Editing a nanobody against TsaE

The target was the tRNA threonylcarbamoyladenosine biosynthesis protein TsaE from Dadabacteria bacterium, or possibly one domain of it: MEHGFLLEVGKPEETMLCGEIMGKLIPRGSIVGLTGDLGAGKTVFAKGLARGLGIEEEPNSPTFVIMSCYEGSVPLFHFDVYRLSGGAEFEDTGYEEFFYGDGISVVEWADKIRDVLPANAVIIDIQSPPQGAEESRTIKVTGEGQWLLSFKNTAEQALLASKR

The starting binder was a nanobody of 113 residues: DVQLQASGGGSVQAGGSLRLSCVASQNILNFMFMGWYRQVPGSQRERVALIADRIKKYAGSVEGRFTISRDNAKNSIYLQMNNLKPEDSAVYYCRAAGLRSYWGQGTQVTVSS

This is the structural model for those sequences.
């Protein structure tokens, strides 16, 4: 069953908090696609996700090799496909060795490879709202599974507490 | 362009060991991962082992018996294959993957009963 909802964050720490909550709830083998403009907070969300997975090393976007790996109790495969022309080029990278295992894959600039993403990928679209504070963002979440409803409820409660 | 030279195959009796080597023509730190795959005639090529940064992955059928390793100074990866079984017989290929995948020529491993 597909779900879609929107979270509003006012600062980068709240973007990271959303990622962290997702990391604590996301099933093994999940794929997370991050979309949004440069500076929207994709890497901040990915750092949160790593924290939620118990990974102590903070991910930085891979600048040369397309993917970086982080090992904790659950491996995190952090892709940045900015340099790719599209899904055809991505298919030659060997990404399938990571997408279809027990780790968590997070893909920055995922809209470039939308045709390669499986239907059950969780899509996280981070945008600046038209009339919001400079650090405000909307985080649109699209995906499947009951865990995502648990994520929605937990994130909404945590964001209310953060605004106090 | 990237060239991969695989070697170390051969014939061995069940229970024996072999060590495969794959030398890359370029700095292997520039690849997303490197790995070993094998193919039996009439079947699809299957992943045996791969190494990506600090992470190693193995096919379940070889875990505990095979070890992948990397020597960055020699631009090489290795596959130590212990306690070999007849079902391990195949052509073994090395792969280096990044913006695209590169494959070596195969090296035959034959394990007799």
């Amino acid at each position: 069953m597909e779900h879609g909802f929107l979270l509003e964050v006012g600062k980068p720490e709240e973007t990271m908090l959303c990622g962290e909550i997702m990391g604590k709830l996301i099933p093994r083998g999940s794929i997370v696609g991050l979309t949004g403009d440069l500076g929207a907070g994709k890497t901040v969300f990915a750092k949160g996700l790593a924290r939620g997975l118990g990974i102590e090393e903070e991910p930085n976007s891979p600048t040369f090799v397309i993917m970086s790996c982080y090992e904790g109790s659950v491996p995190l495969f952090h892709f940045d496909v900015y340099r790719l022309s599209g899904g055809a080029e991505f298919e030659d990278t060997g990404y399938e060795e990571f997408f279809y295992g027990d780790g968590i894959s997070v893909v920055e600039w995922a809209d470039k490879i939308r045709d390669v993403l499986p239907a059950n990928a969780v899509i996280i679209d981070i945008q600046s709202p038209p009339q919001g504070a400079e650090e405000s963002r909307t985080i649109k979440v699209t995906g499947e599974g009951q865990w995502l409803l648990s994520f929605k409820n937990t994130a909404e409660q945590a964001l209310l507490a953060s605004k106090r | 362009d990237v060239q991969l030279q695989a070697s170390g195959g051969g014939s061995v009796q069940a229970g024996g060991s072999l060590r495969l080597s794959c030398v890359a023509s370029q700095n292997i730190l520039n690849f997303m991962f490197m790995g070993w795959y094998r193919q039996v005639p009439g079947s699809q090529r299957e992943r045996v082992a791969l190494i990506a940064d600090r992470i190693k992955k193995y096919a379940g059928s070889v875990e505990g018996r095979f070890t992948i390793s990397r020597d960055n100074a020699k631009n090489s990866i290795y596959l130590q294959m212990n306690n070999l079984k007849p079902e391990d017989s195949a052509v073994y290929y090395c792969r280096a993957a990044g913006l695209r995948s590169y494959w070596g020529q195969g090296t035959q491993v034959t394990v007799s009963s």

The site combined a hydrophobic patch, formed by target I66, M67, F79 and F98, with an acidic, mostly helical stretch carrying E89, D92, E96 and E97. Binder M32 in CDR1 lay across the patch, while binder F33, L50 and A52 gathered around target F98. Framework residues Y37 and R47 held target E97 through a hydrogen bond and a salt bridge, and S101 in CDR3 hydrogen-bonded to the backbone of target D92.

Residues were numbered sequentially along each chain, not by an antibody scheme. In each round, a script edited the running best. Nothing here was measured in an experiment: both the structures and the effects on binding were predicted by computation.

1. The edit L99V shortened a CDR3 leucine that rested against target I66. Computed binding held about level, and the running best kept its leucine. Valine still reached I66, which suggested that leucine's extra carbon added little.

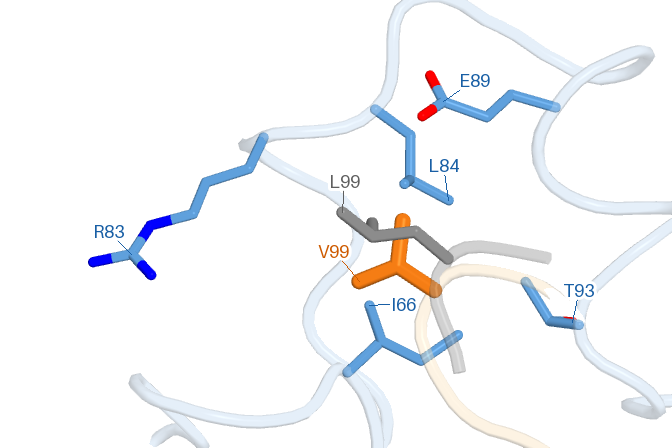
Binder edit L99V, with the old side chain in gray, the new one in orange, and target I66, R83, L84, E89 and T93 in blue. Dashes in these pictures mark polar contacts in a single prediction; only those that persist from model to model count as bonds in the text.

2. F33W enlarged the CDR1 ring that lay against target G94, E97 and F98. Computed binding went down, and the edit was dropped. Tryptophan kept the G94 and F98 contacts and hydrogen-bonded to the backbone of target T93, but it no longer packed against E97, and binder M32 lost its contact with F98. The larger ring probably disturbed more packing than its hydrogen bond could repay.

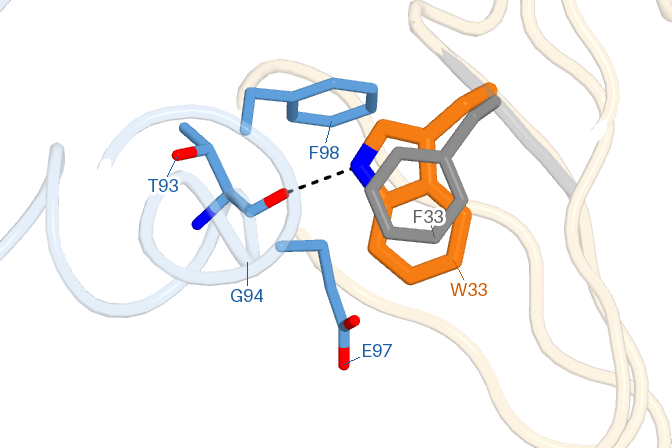
Binder edit F33W with target T93, G94, E97 and F98.

3. This round combined R54S, K57G and G98A. In CDR2, R54 formed a salt bridge with target E57 and K57 hydrogen-bonded to the backbone of target E97; in CDR3, G98 grazed target I66 and T93. Together the edits sent computed binding down, and none was kept. S54 hydrogen-bonded to target E71, G57 had no stable contact, and A98 only brushed T93. Losing the two long side chains may have mattered, but the three effects could not be separated.

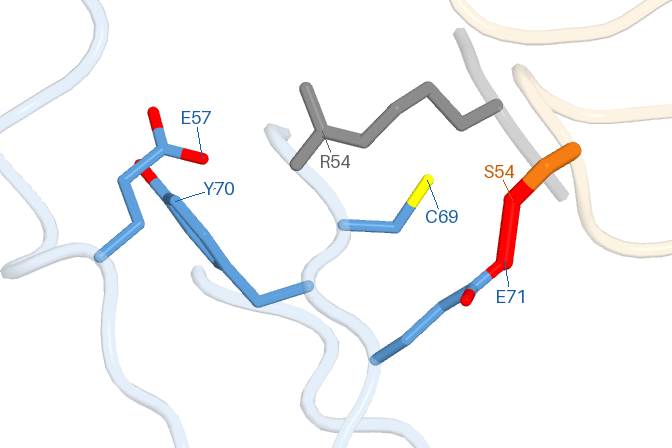
Binder edit R54S with target E57, C69, Y70 and E71.

4. F33T put a small polar side chain in place of the ring touching target G94, E97 and F98. Computed binding went far down, so phenylalanine stayed. The variant could not be placed reliably on the target, leaving no contacts to read. Taken with the tryptophan result, this suggested a space that needed hydrophobic filling and suited a ring of phenylalanine's size.

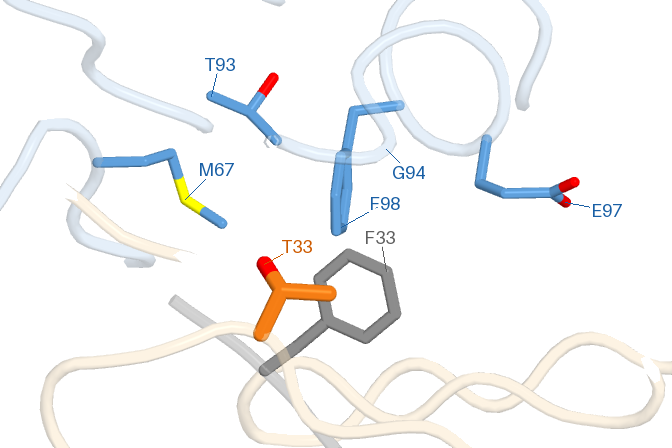
Binder edit F33T with target M67, T93, G94, E97 and F98.

5. L99R exchanged the leucine beside target I66 for a longer, positively charged residue. Computed binding went up, and this variant became the running best. Arginine formed a salt bridge with target E89 and a hydrogen bond to the backbone of target R83. These polar partners, which leucine could not use, apparently outweighed the cost of approaching the positive charge of R83.

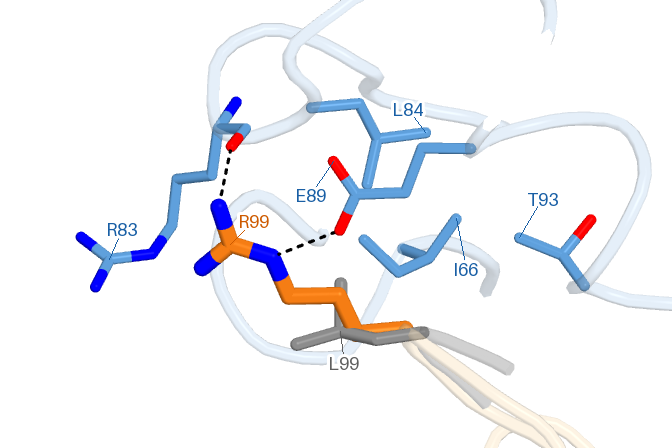
Binder edit L99R with target I66, R83, L84, E89 and T93.

6. L29S and N30T changed two CDR1 residues with no lasting target contact, while R99L replaced the arginine that engaged target E89 and the R83 backbone. With these edits computed binding went down, and the running best stood. S29 and T30 only skimmed target V65, and L99 returned to target I66. Undoing round 5 was the likely cause, although the CDR1 edits were not tested alone.

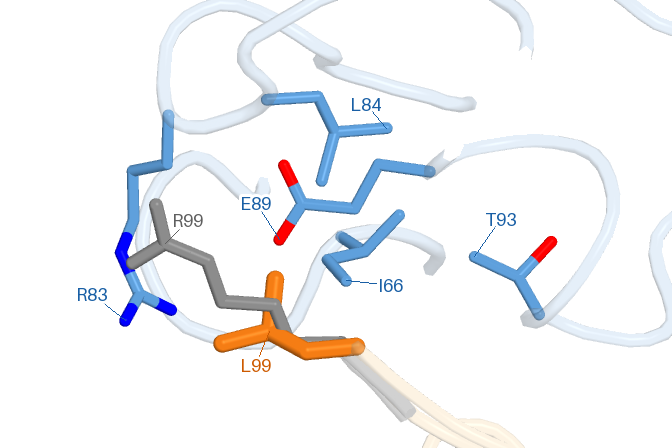
Binder edit R99L with target I66, R83, L84, E89 and T93.

7. R99Q placed a neutral amide where arginine had bonded to target E89 and the R83 backbone. Computed binding went down, and arginine was retained. Glutamine made only glancing contact with target I66, R83, L84, E89 and T93. Polarity alone seemed insufficient without arginine's charge and reach.

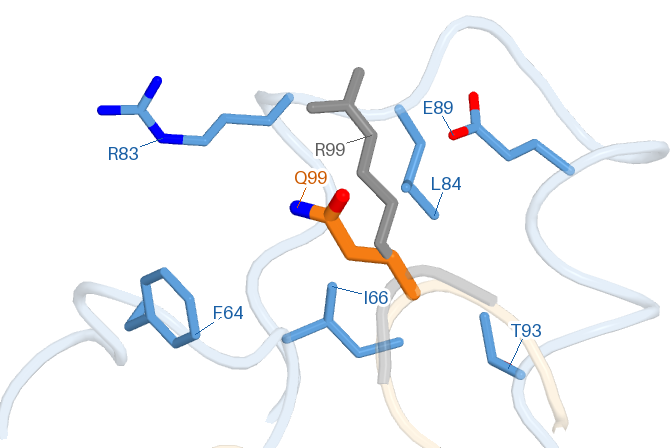
Binder edit R99Q with target F64, I66, R83, L84, E89 and T93.

8. R99F swapped the same arginine, the partner of target E89 and R83, for an aromatic ring. This moved computed binding down, and the edit was discarded. Phenylalanine settled against target I66, R83 and L84, but that packing apparently did not replace the salt bridge and hydrogen bond.

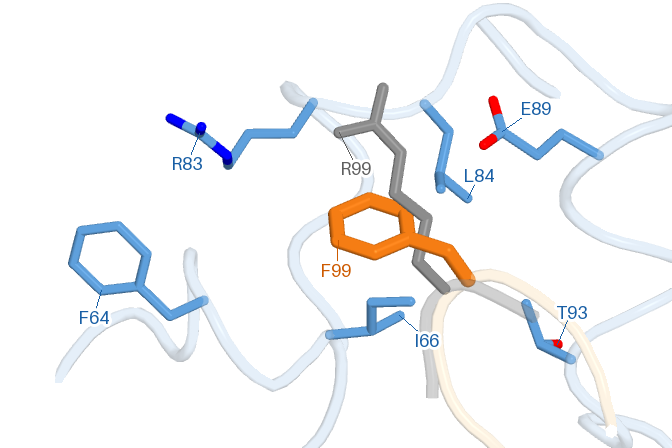
Binder edit R99F with target F64, I66, R83, L84, E89 and T93.

9. R54K exchanged one positive residue for another at a CDR2 position that, in the running best, leaned on target E71. Computed binding was essentially unchanged, and the edit was not carried forward. Lysine formed a salt bridge with target E57, and binder R99 gained packing against target R83. The new contacts brought no evident gain, perhaps because pairing charges also costs them favorable interactions with water.

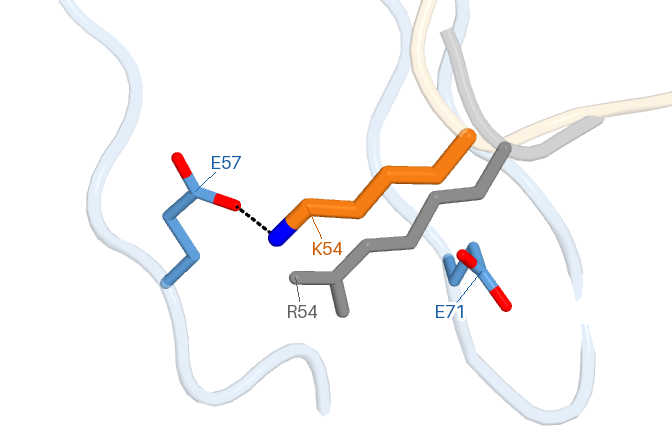
Binder edit R54K with target E57 and E71.

10. M32L, I55Y and R99K came together. Binder M32 spanned target I66, M67, F79, T93 and F98; I55 in CDR2 touched target C69 and E71; and R99 bonded to target E89 and the R83 backbone. Computed binding went down, and all three were set aside. L32 no longer reached F79 or F98. Y55 kept C69 and traded E71 for target P75, F77 and F98. K99 preserved the salt bridge and touched target L84, but lost the backbone bond. Thinner coverage of the patch or the missing bond could have contributed, though no single edit could be blamed.

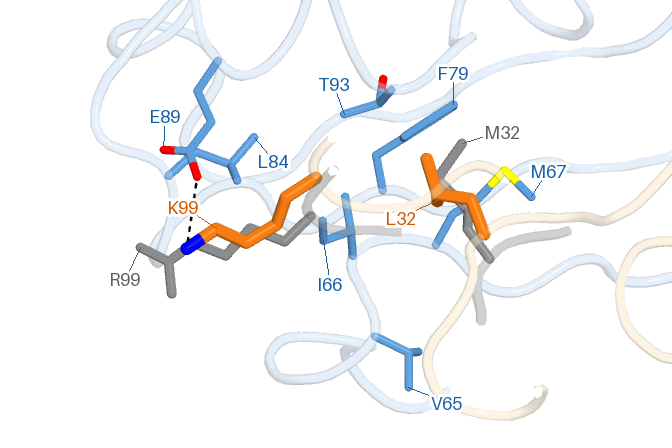
Binder edits M32L and R99K with target I66, M67, F79, L84, E89 and T93.

11. G98L and R100H altered the CDR3 residues flanking R99. Binder G98 lightly touched target I66 and T93, and R100 just reached target D92. The pair took computed binding down and was not adopted. L98 packed against target V65, H100 grazed target E89 and D92, and R99 no longer sat near the charge of target R83. These contacts did not explain the decline.

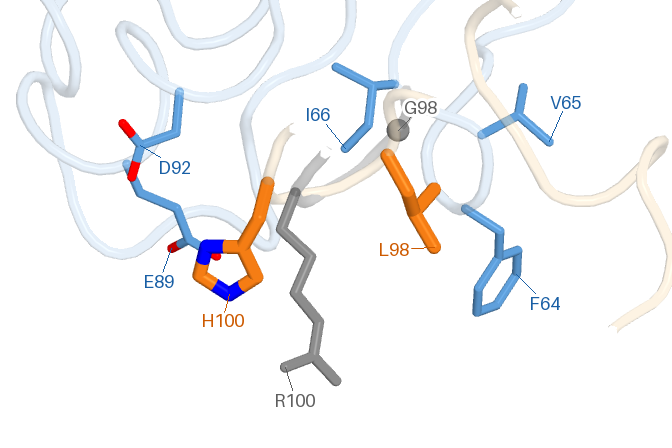
Binder edits G98L and R100H with target F64, V65, I66, E89 and D92.

12. F33L, D53E and R54Y spanned CDR1 and CDR2. Binder F33 lay against target G94, E97 and F98, D53 brushed target C69, and R54 rested on target E71. Computed binding went down sharply, leaving the running best in place. No dependable bound arrangement emerged. Loss of the ring was a plausible cause given rounds 2 and 4, but the CDR2 edits may have shared in it.

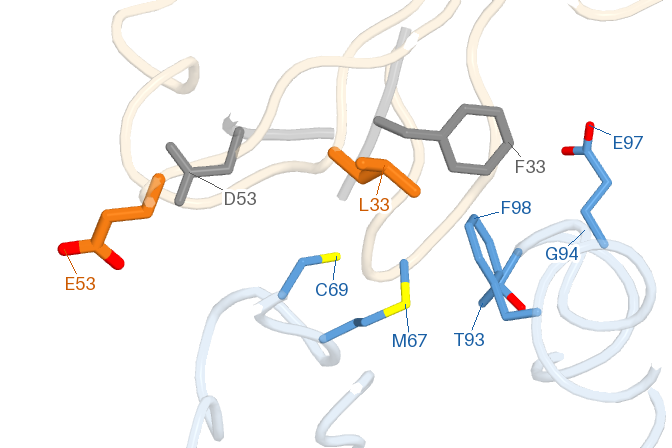
Binder edits F33L and D53E with target M67, C69, T93, G94, E97 and F98.

13. This round made D53Q, R54K and A97S. Binder D53 had faint contact with target C69, R54 leaned on target E71, and A97 in CDR3 grazed target T93. Computed binding went up, and all three edits entered the running best. Q53 packed against target S68 and hydrogen-bonded both to it and to the C69 backbone. S97 bonded to the T93 backbone, K54 only skimmed target E57 and E71, and binder N30 gained contact with target F64. Since R54K alone had changed little, the new hydrogen bonds were the likelier source of the gain, perhaps helped by removing a negative charge near an acidic surface. The shares of D53Q and A97S remained unknown.

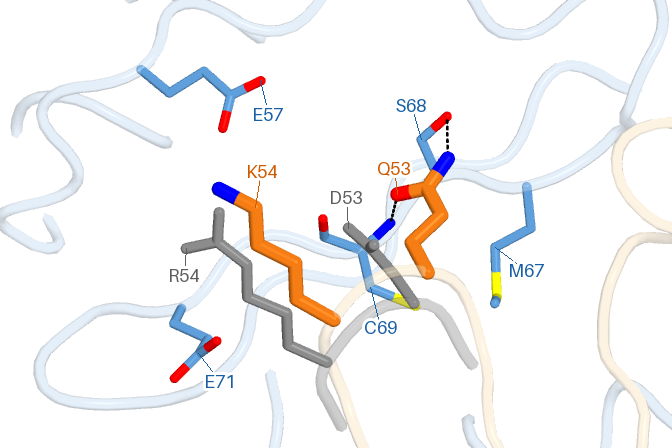
Binder edits D53Q and R54K with target E57, M67, S68, C69 and E71.

14. A52M enlarged a CDR2 residue lying against target F98, and R95S shortened a CDR3 residue whose salt bridge had by now shifted from target E96 to E97. Computed binding went down steeply, and neither edit survived. The model gave no trustworthy placement. Methionine might have crowded F98, and serine could not form the salt bridge, but either explanation was conjecture.

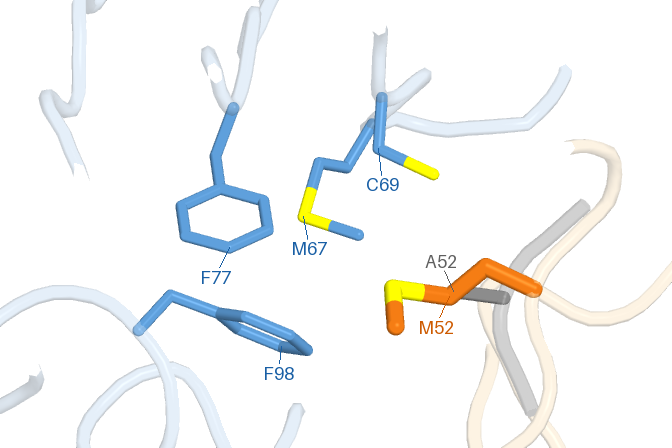
Binder edit A52M with target M67, C69, F77 and F98.

15. K57L replaced the lysine that hydrogen-bonded to the backbone of target E97, and R100K changed the arginine that grazed target D92. The pair moved computed binding up and joined the running best. L57 packed against target F98, K100 still only brushed D92, and binder N30 lost its contact with target F64. Fuller hydrophobic enclosure of F98 was the likely reason, although K57L was not tested alone.

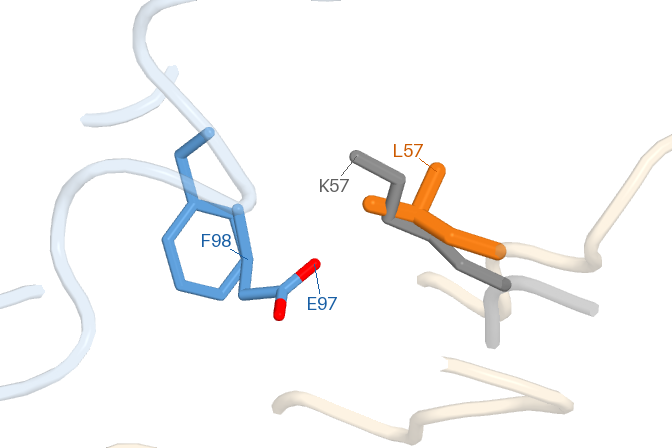
Binder edit K57L with target E97 and F98.

16. I55R and S97K introduced two long, positive side chains. Binder I55 had rested against target C69 and E71, and S97 had bonded to the backbone of target T93. Computed binding went a long way down, and both edits were rejected. With no reliable model of the complex, the cause was uncertain; one or both side chains may have been too large for their places.

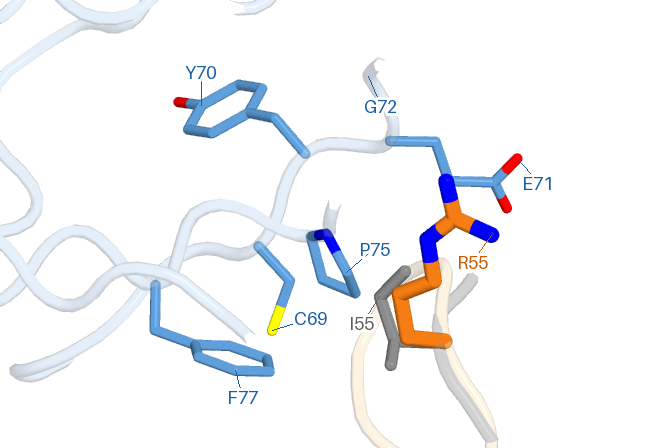
Binder edit I55R, with the variant laid onto the earlier design's pose, beside target C69, Y70, E71, G72, P75 and F77.

The overall best was the design from round 15, which carried D53Q, R54K, K57L, A97S, L99R and R100K. Its computed binding had gone far up from the start, and its interface was predicted with confidence.

Its sequence was: DVQLQASGGGSVQAGGSLRLSCVASQNILNFMFMGWYRQVPGSQRERVALIAQKIKLYAGSVEGRFTISRDNAKNSIYLQMNNLKPEDSAVYYCRASGRKSYWGQGTQVTVSS

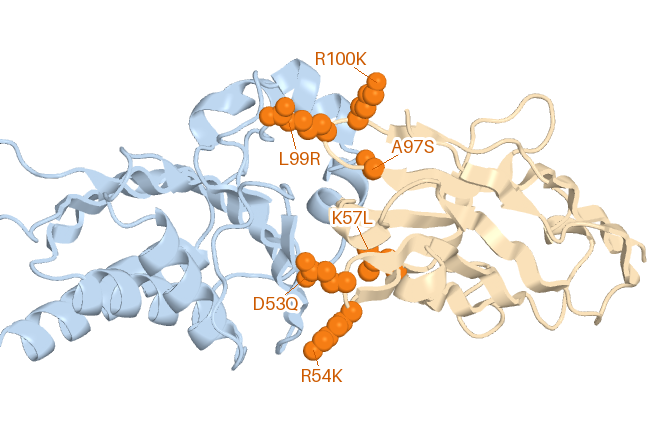
The whole final complex, with the target in pale blue, the binder in pale orange, and side chains that differ from the start as orange spheres.

The predictions favored a closely fitted hydrophobic center, with binder M32 across the target's patch and binder F33, L50, A52 and L57 around target F98. Phenylalanine at 33 had the most direct support, since both a larger and a smaller replacement lowered computed binding on their own.

Around that center, they favored polar side chains with specific partners. Arginine at binder 99 reached both target E89 and the R83 backbone. Glutamine at 53 and serine at 97, introduced together, bonded to the target's S68–C69 strand and T93 backbone, respectively. Binder Y37, R47 and R95 held target E97, and S101 paired with the backbone of target D92, although none of these was tested alone. Binder position 54 accepted either arginine or lysine.

The predictions argued against replacing binder F33 or putting an uncharged residue at 99. Less certainly, because the edits came in groups, they argued against shortening M32, removing R95, or adding bulk at binder 52, 55, 97 or 98. Even at this acidic site, added positive charge was favored only where it was modelled to fit and reach a partner.